The target is a response regulator transcription factor from a Calditrichota bacterium.

Target sequence: MNVLVLTDEKMLFGEVKDMMQLYKPFDMRVYGNHLDLLDSFSTLHPEMIILDIDMVNEQVFKLINVLKSLQKSLNILLIGSTDKISLISNAFAAGVNAYLVKPLSADNVCDFLVASLKLQKNNPSTL

Starting minibinder: MPIRRMYVLLGENDPALAREVIRELRPYIREAVRRGKRVRLTIRPSGPEAEKTEFEVTEEDLNQ

Co-folded model of the target and the binder:
């Protein structure tokens, strides 16, 4: 399971990565710019991409279109602050699957990912 | 008939924000239903008393 994230929420997603270690195999890579994300996308073919709309604003729709043209069945999640909710209809019209409204906790994000990706905890008795 | 599933997580338990999300999504949902799609919208607040609000939107819901 590979997830790519475009965000400047480094502390939040660092904590998410740590908590998700309970659900191996799971790999999350966090990027601060869209070009690095696109380089990894061409190599990894991720199951999910998380885009922070506060970073890219309306350019997020161009990025979504590019990503979906390269991988039709891509699961795209947006995160953003409350002042971006006016874009939410455009996001779902562009084929986004979920929208998470900040402020978020690592618990919120992990619970969503576990449910959305149907992940199971690793057996602690075999650790 | 395919179902368009839409999921929204609110980081804070805020009913006014949930209503704003529904208001902003209504035009998209109406157009999708007009084109013959079934739409399922799930909005989940979070917090100590997180109450899950899930909607399946029908043509009847849009007419009210």
């Amino acid at each position: 399971m590979n997830v790519l994230v475009l965000t400047d929420e480094k502390m939040l997603f660092g904590e998410v990565k740590d908590m998700m270690q309970l659900y191996k195999p799971f790999d999350m890579r966090v990027y601060g710019n869209h070009l690095d994300l696109l380089d990894s996308f061409s190599t990894l073919h991720p199951e999910m991409i998380i885009l922070d709309i506060d970073m890219v604003n309306e350019q997020v729709f161009k990025l979504i279109n590019v990503l979906k043209s390269l991988q039709k069945s891509l699961n795209i999640l947006l995160i953003g602050s409350t002042d971006k909710i006016s874009l939410i209809s455009n996001a779902f019209a562009a084929g986004v699957n979920a929208y998470l409204v900040k402020p978020l906790s690592a618990d919120n994000v992990c619970d969503f990912l576990v449910a959305s990706l149907k992940l199971q905890k690793n057996n602690p008795s075999t650790l | 008939m395919p179902i368009r599933r839409m999921y929204v997580l609110l980081g804070e338990n805020d009913p006014a924000l949930a209503r704003e999300v529904i208001r902003e999504l209504r035009p998209y949902i109406r157009e999708a239903v007009r084109r013959g799609k079934r739409v399922r919208l799930t909005i989940r607040p979070s917090g100590p008393e997180a109450e899950k609000t899930e909607f399946e939107v029908t043509e009847e819901d849009l007419n009210q």

Every structure and every effect on binding here is a prediction model's presumably reasonable guess, not a measurement.

What happens when the binder takes M6I+G11P+E24Q+Y28F? Predicted affinity is higher, and this design becomes the running best. In a binder loop, G11 made a backbone hydrogen bond with the target's V101. Proline gives that up and rests against V101, K102 and P103, while its neighbour E12 lets go of P103.

On the binder's helix, F28 keeps tyrosine's contacts with the target's S89, F92 and A93 and adds a hydrogen bond from its backbone to S89. Binder residues I6 and Q24 touch what their predecessors did, and R4 gains a hydrogen bond to the target's N97. The edits arrive together, so none can claim the credit.

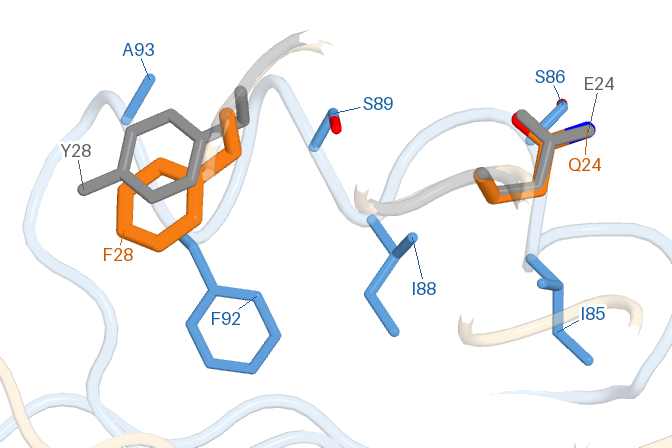
E24Q and Y28F, with old side chains in gray, new ones in orange, and target residues including I85, S89 and F92 in blue. Here and below, any dashes link polar atoms that lie close in one sampled model; a bond that most other predictions lack is treated as absent in the text.

How does Y7R fare on the binder's first strand? It scores about level with the running best and is not kept. Arginine preserves the backbone hydrogen bonds to the target's N97 and Y99 and still leans on F112, losing only the contact with A98. Much of the grip here is backbone to backbone, which may be why such a different side chain is tolerated.

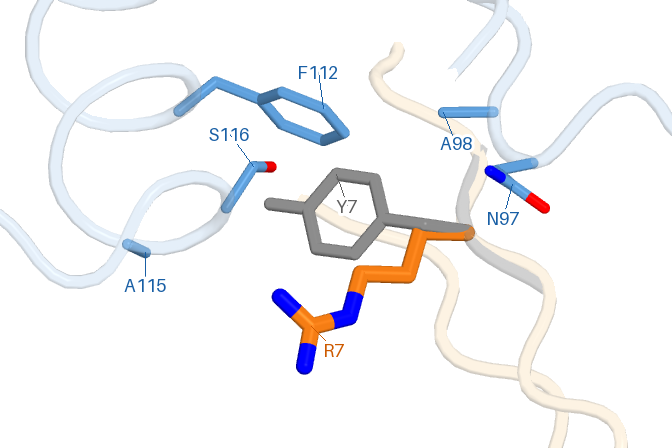
Y7R beside the target's N97, A98 and F112.

What about I6V+Q24E+L25I+F28I? This is expected to be a much weaker binder, so the edits are dropped. The contacts hardly explain it: the binder's V6, I25 and I28 all still reach the target's F92, although positions 24 and 28 lose their backbone hydrogen bonds to S89. Perhaps smaller side chains cover F92 less well, or the isoleucines, which branch close to the backbone, suit the helix poorly.

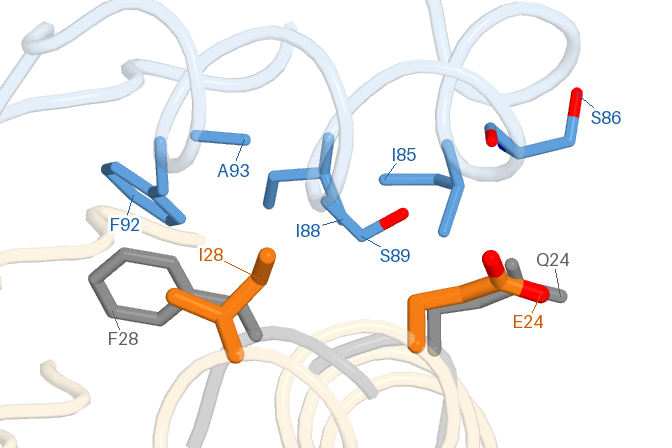
Q24E and F28I with the target's I85, S86, I88, S89 and F92.

Does Q24R make a difference on the helix? Predicted affinity barely moves, and Q24 stays. Arginine lies against the target's I85 and S86 as glutamine did, without the backbone hydrogen bond to S89. Both side chains have a stretch of carbon atoms that can pack, and that may matter more here than the group at the tip.

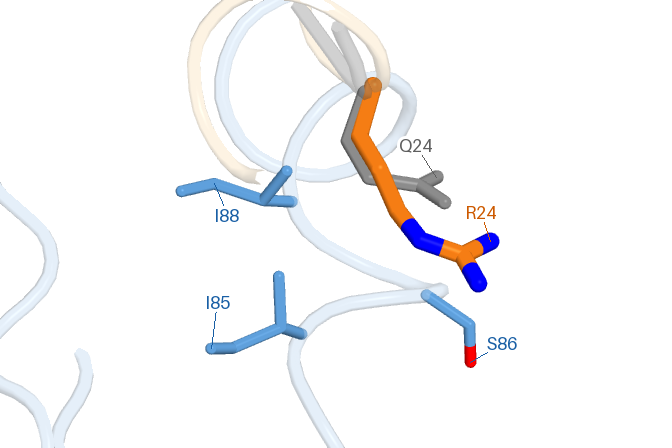
Q24R next to the target's I85, S86 and I88.

And L25I on its own? The score is essentially unchanged, as is the running best. Isoleucine meets the same hydrophobic target residues as leucine, I88 and F92, while the binder's Q24 loses its backbone bond to the target's S89. This edit alone therefore does not account for the large loss in step three.

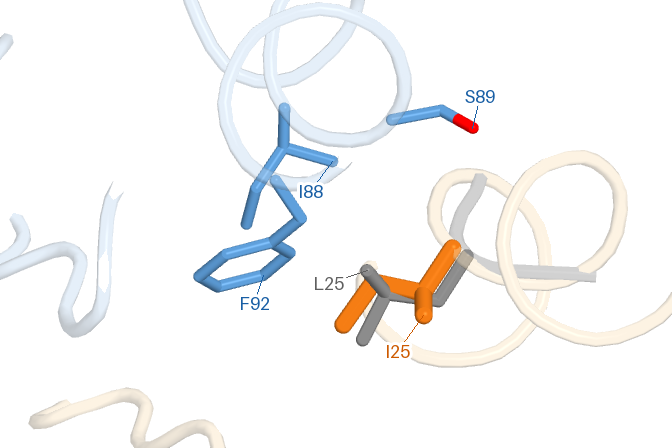
L25I facing the target's I88, S89 and F92.

Where does R4D+Y7R+L17I+F28Y lead? The result is far inferior by the score and is discarded. The binder's R4 made hydrogen bonds to the target's N97 and to the backbone of F92 and V96, whereas the short, negative aspartate finds no lasting partner. The binder's R7 gains a hydrogen bond to the target's S116 but loses its backbone pairing with N97.

On the helix, position 17 shifts from the target's I85 to T82, and Y28 keeps the existing contacts. Since Y7R was harmless alone, R4D is a natural suspect, though this step does not isolate it.

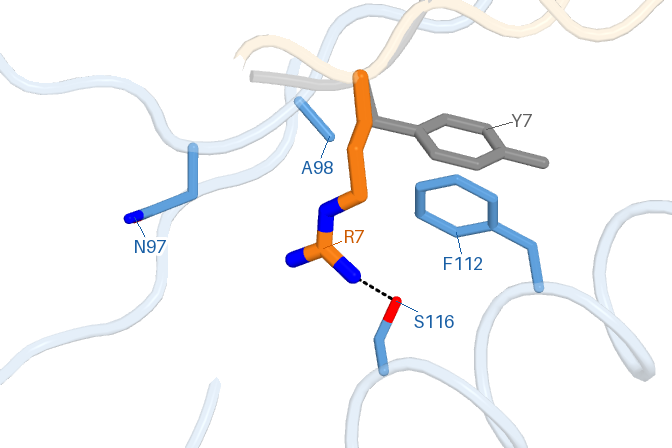
Y7R among the target's N97, A98, F112 and S116.

What does I6V+P11G+Q24D+F28Y do? Predicted affinity is lower, and the running best holds. The binder's G11 recovers its backbone bond with the target's V101 at the cost of proline's packing. V6 still touches the target's F92, and D24 adds hydrogen bonds to the target's S89 as Y28 loses one. Elsewhere, the binder's R4 and Y7 both lose their bonds to the target's N97. A looser strand and loop may outweigh the new bonds on the helix.

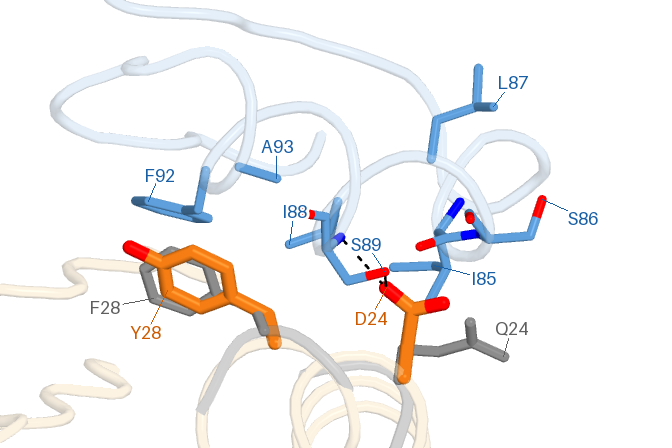
Q24D and F28Y along the target's I85, S86, S89, F92 and A93.

How does the helix respond to L25K? Expected binding is much weaker, and the edit is rejected. Leucine sat against the target's I88 and F92, but with lysine the binder can no longer be placed reliably, so there are no new contacts to read. Given that isoleucine was tolerated, the likely problem is the cost of burying a charge against a hydrophobic patch.

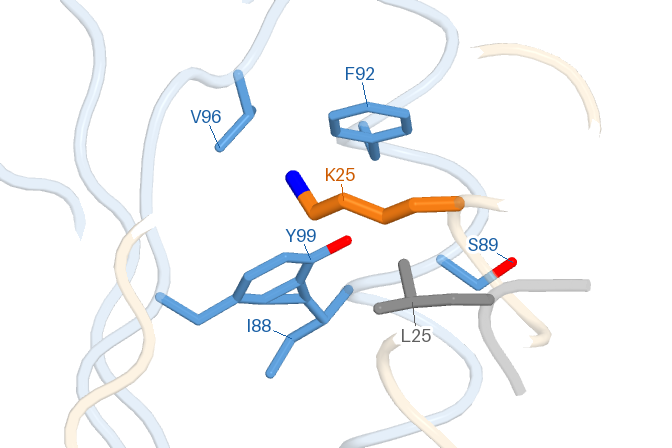
L25K with the target's I88, F92, V96 and Y99.

What comes of R4Y+I6F+Y7T+L10A, all on the first strand? The design is inferior by the score and is set aside. The binder's Y4 still bonds to the backbone of the target's F92 and V96, but no longer to N97. Where I6 touched only the target's F92, F6 also reaches I88, A91, V96, N97 and A98.

Meanwhile, T7 loses the target's A98, A10 only grazes the target's V101, and the binder's V8 and Q24 slip off F92 and I85 respectively. The bulky ring may be displacing its neighbours. Whatever the cause, more contacts at one position do not guarantee a better design.

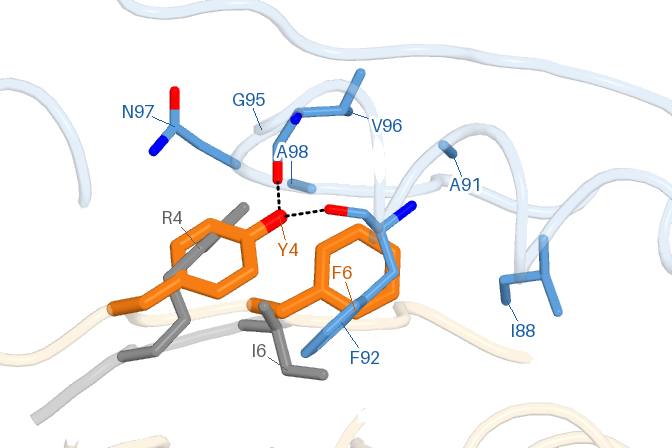
I6F and R4Y near the target's I88, F92, G95, V96 and N97.

Does F28Y matter by itself? Predicted affinity is about the same, so F28 remains. Either ring lies against the target's S89, F92 and A93, with the same backbone hydrogen bond to S89. The hydroxyl seems unimportant, which suggests that Y28F was not the main source of the gain in step one.

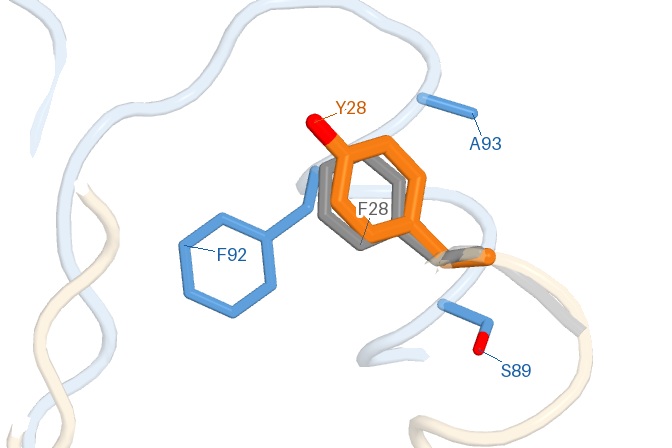
F28Y against the target's S89, F92 and A93.

What if the only edit is R4K? Lysine gives a weaker predicted binder and is not adopted. It keeps the positive charge, yet holds none of arginine's hydrogen bonds to the target's F92, V96 and N97. The binder's Y7 also loses its backbone pairing with N97. Charge alone appears insufficient: arginine's broad, flat tip can donate several hydrogen bonds at once, and probably pins down this end of the strand.

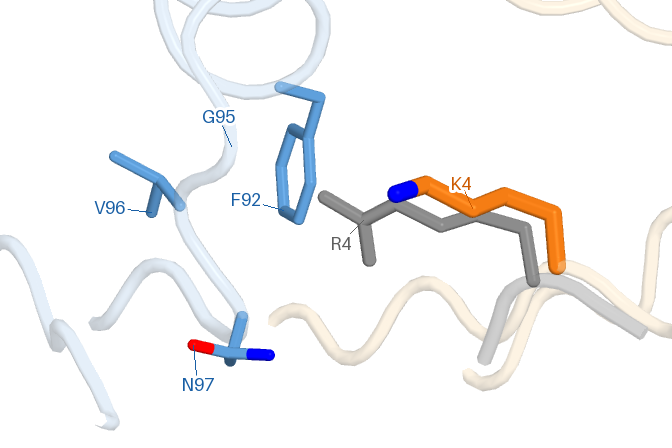
R4K beside the target's F92, G95, V96 and N97.

One residue along, what is the effect of R5F? Predicted affinity is lower, so R5 is retained. Both side chains merely brush the target's N97, and the only contact lost is farther off, between the binder's L10 and the target's V101. The contacts offer no clear explanation.

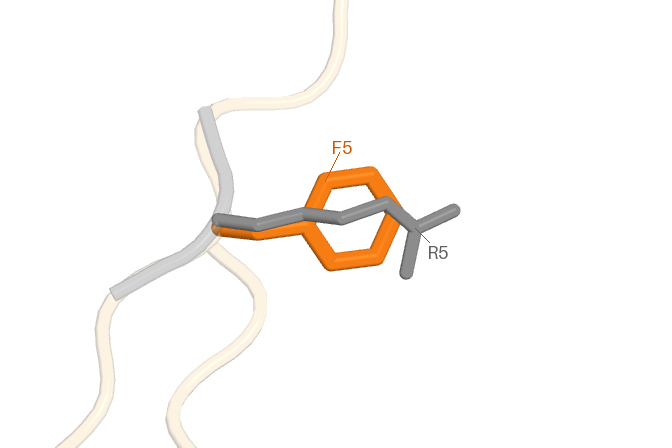
R5F, with no target residue near enough to be drawn.

How does Y7F+L9K+P11D+L17V turn out? It is far inferior by the score and goes no further. In the running best, the binder's Y7 and L9 pair with the target's backbone at N97, Y99 and V101, P11 rests on the target's V101 to P103, and L17 touches its I85. The edited binder has no dependable predicted position. Putting lysine where L9 packed against the target's L100 is a plausible cause, but the other edits may share the blame.

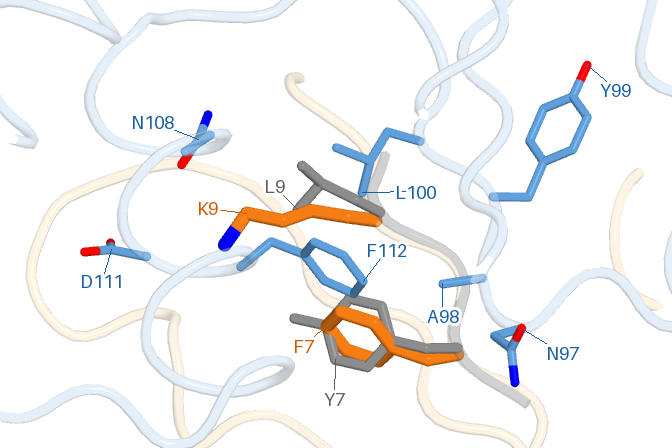
L9K and Y7F with target residues including Y99, L100, N108 and F112.

What does R44F do on the binder's second strand? This design is expected to be a stronger binder, and it becomes the running best. Arginine had no settled contact with the target, while phenylalanine packs against its F112 and A115. The binder's first strand gains too, with Y7 reaching the target's S116 and L9 its V109 and F112. As the only edit, R44F earns the credit, probably by extending the hydrophobic interface across this target helix.

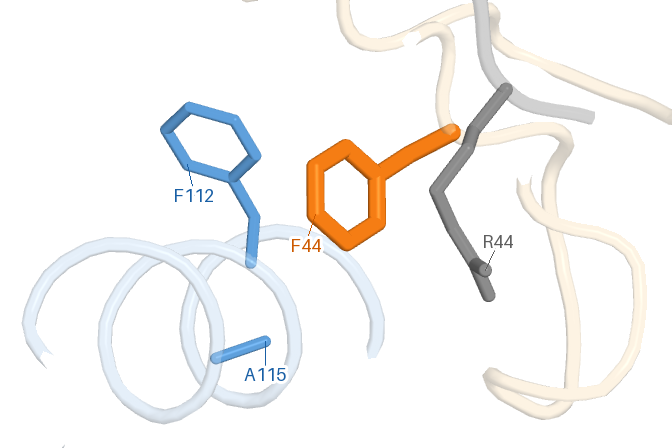
R44F next to the target's F112 and A115.

With F44 in place, does A50L change anything? The score stays about where it was, and the edit is left behind. Neither alanine nor leucine at this binder loop position makes lasting contact with the target, so the extra hydrophobic bulk presumably has nothing to cover.

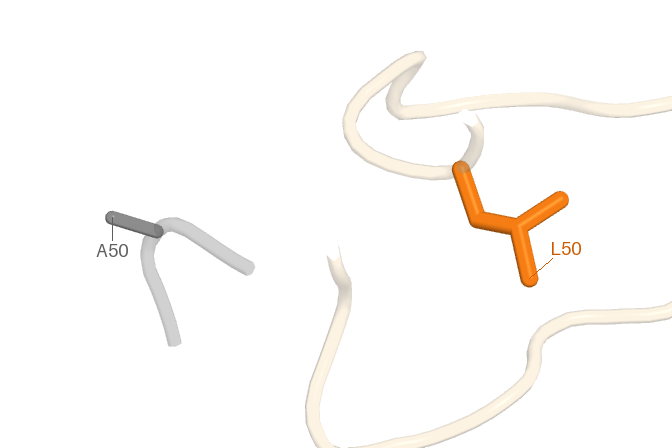
A50L, with the old binder laid onto the new pose and no target residue close enough to be drawn.

What follows from Y7H+P11G+L25F+P27R? Predicted affinity is much lower, and the running best stands. The binder's H7 keeps its backbone pairing and its contact with the target's F112, but loses A98 and S116. G11 again trades packing for a backbone bond, and F25 touches the target's F92 but no longer I88.

The binder's R27 makes a hydrogen bond to the target's N90, where proline only skimmed S89. However, the binder's L9 and F44 lose the target's V109 and A115 respectively. Thinner packing at several sites is a reasonable explanation, though no single edit can be blamed.

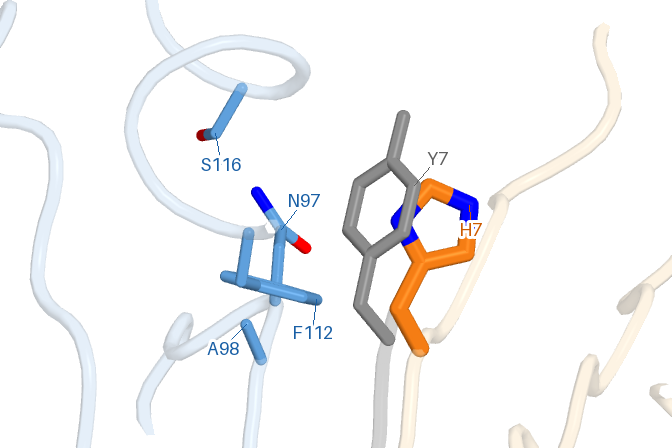
Y7H beside the target's N97, A98, F112 and S116.

The best design overall carries M6I+G11P+E24Q+Y28F+R44F and is superior to the start by the score.

Its sequence: MPIRRIYVLLPENDPALAREVIRQLRPFIREAVRRGKRVRLTIFPSGPEAEKTEFEVTEEDLNQ

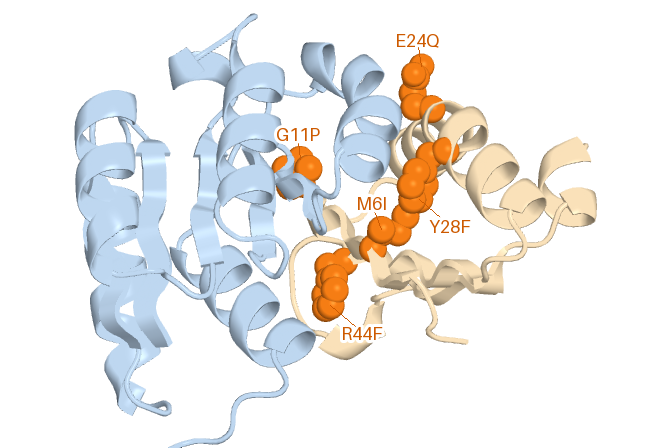
The whole final complex, with the target in pale blue, the binder in pale orange and the side chains that differ from the start as orange spheres.

For this target, the predictions favor a binder strand that pairs with the backbone of the target's N97, Y99 and V101 through binder positions 7 and 9. Position 7 accepts tyrosine or arginine, while leucine at 9 also packs against the target's L100, V109 and F112. Arginine at binder position 4 appears to secure the end of that strand, and arginine is preferred to phenylalanine at 5 for reasons that are unclear. Proline at 11 belongs to the best design, but its contribution is never isolated.

Around the strand, the predictions favor covering two hydrophobic patches. The target's I88 and F92 are met by leucine or isoleucine at binder position 25, with I6, V8 and a phenylalanine or tyrosine at 28 also gathering around F92. The target's F112 and A115 reward phenylalanine at binder position 44. There is more freedom at binder positions 24 and 50. Avoid a charge at 25 and lysine in place of R4, and be wary of combinations that put aspartate at 4, add charges at 9 and 11, or shrink the side chains around the target's F92.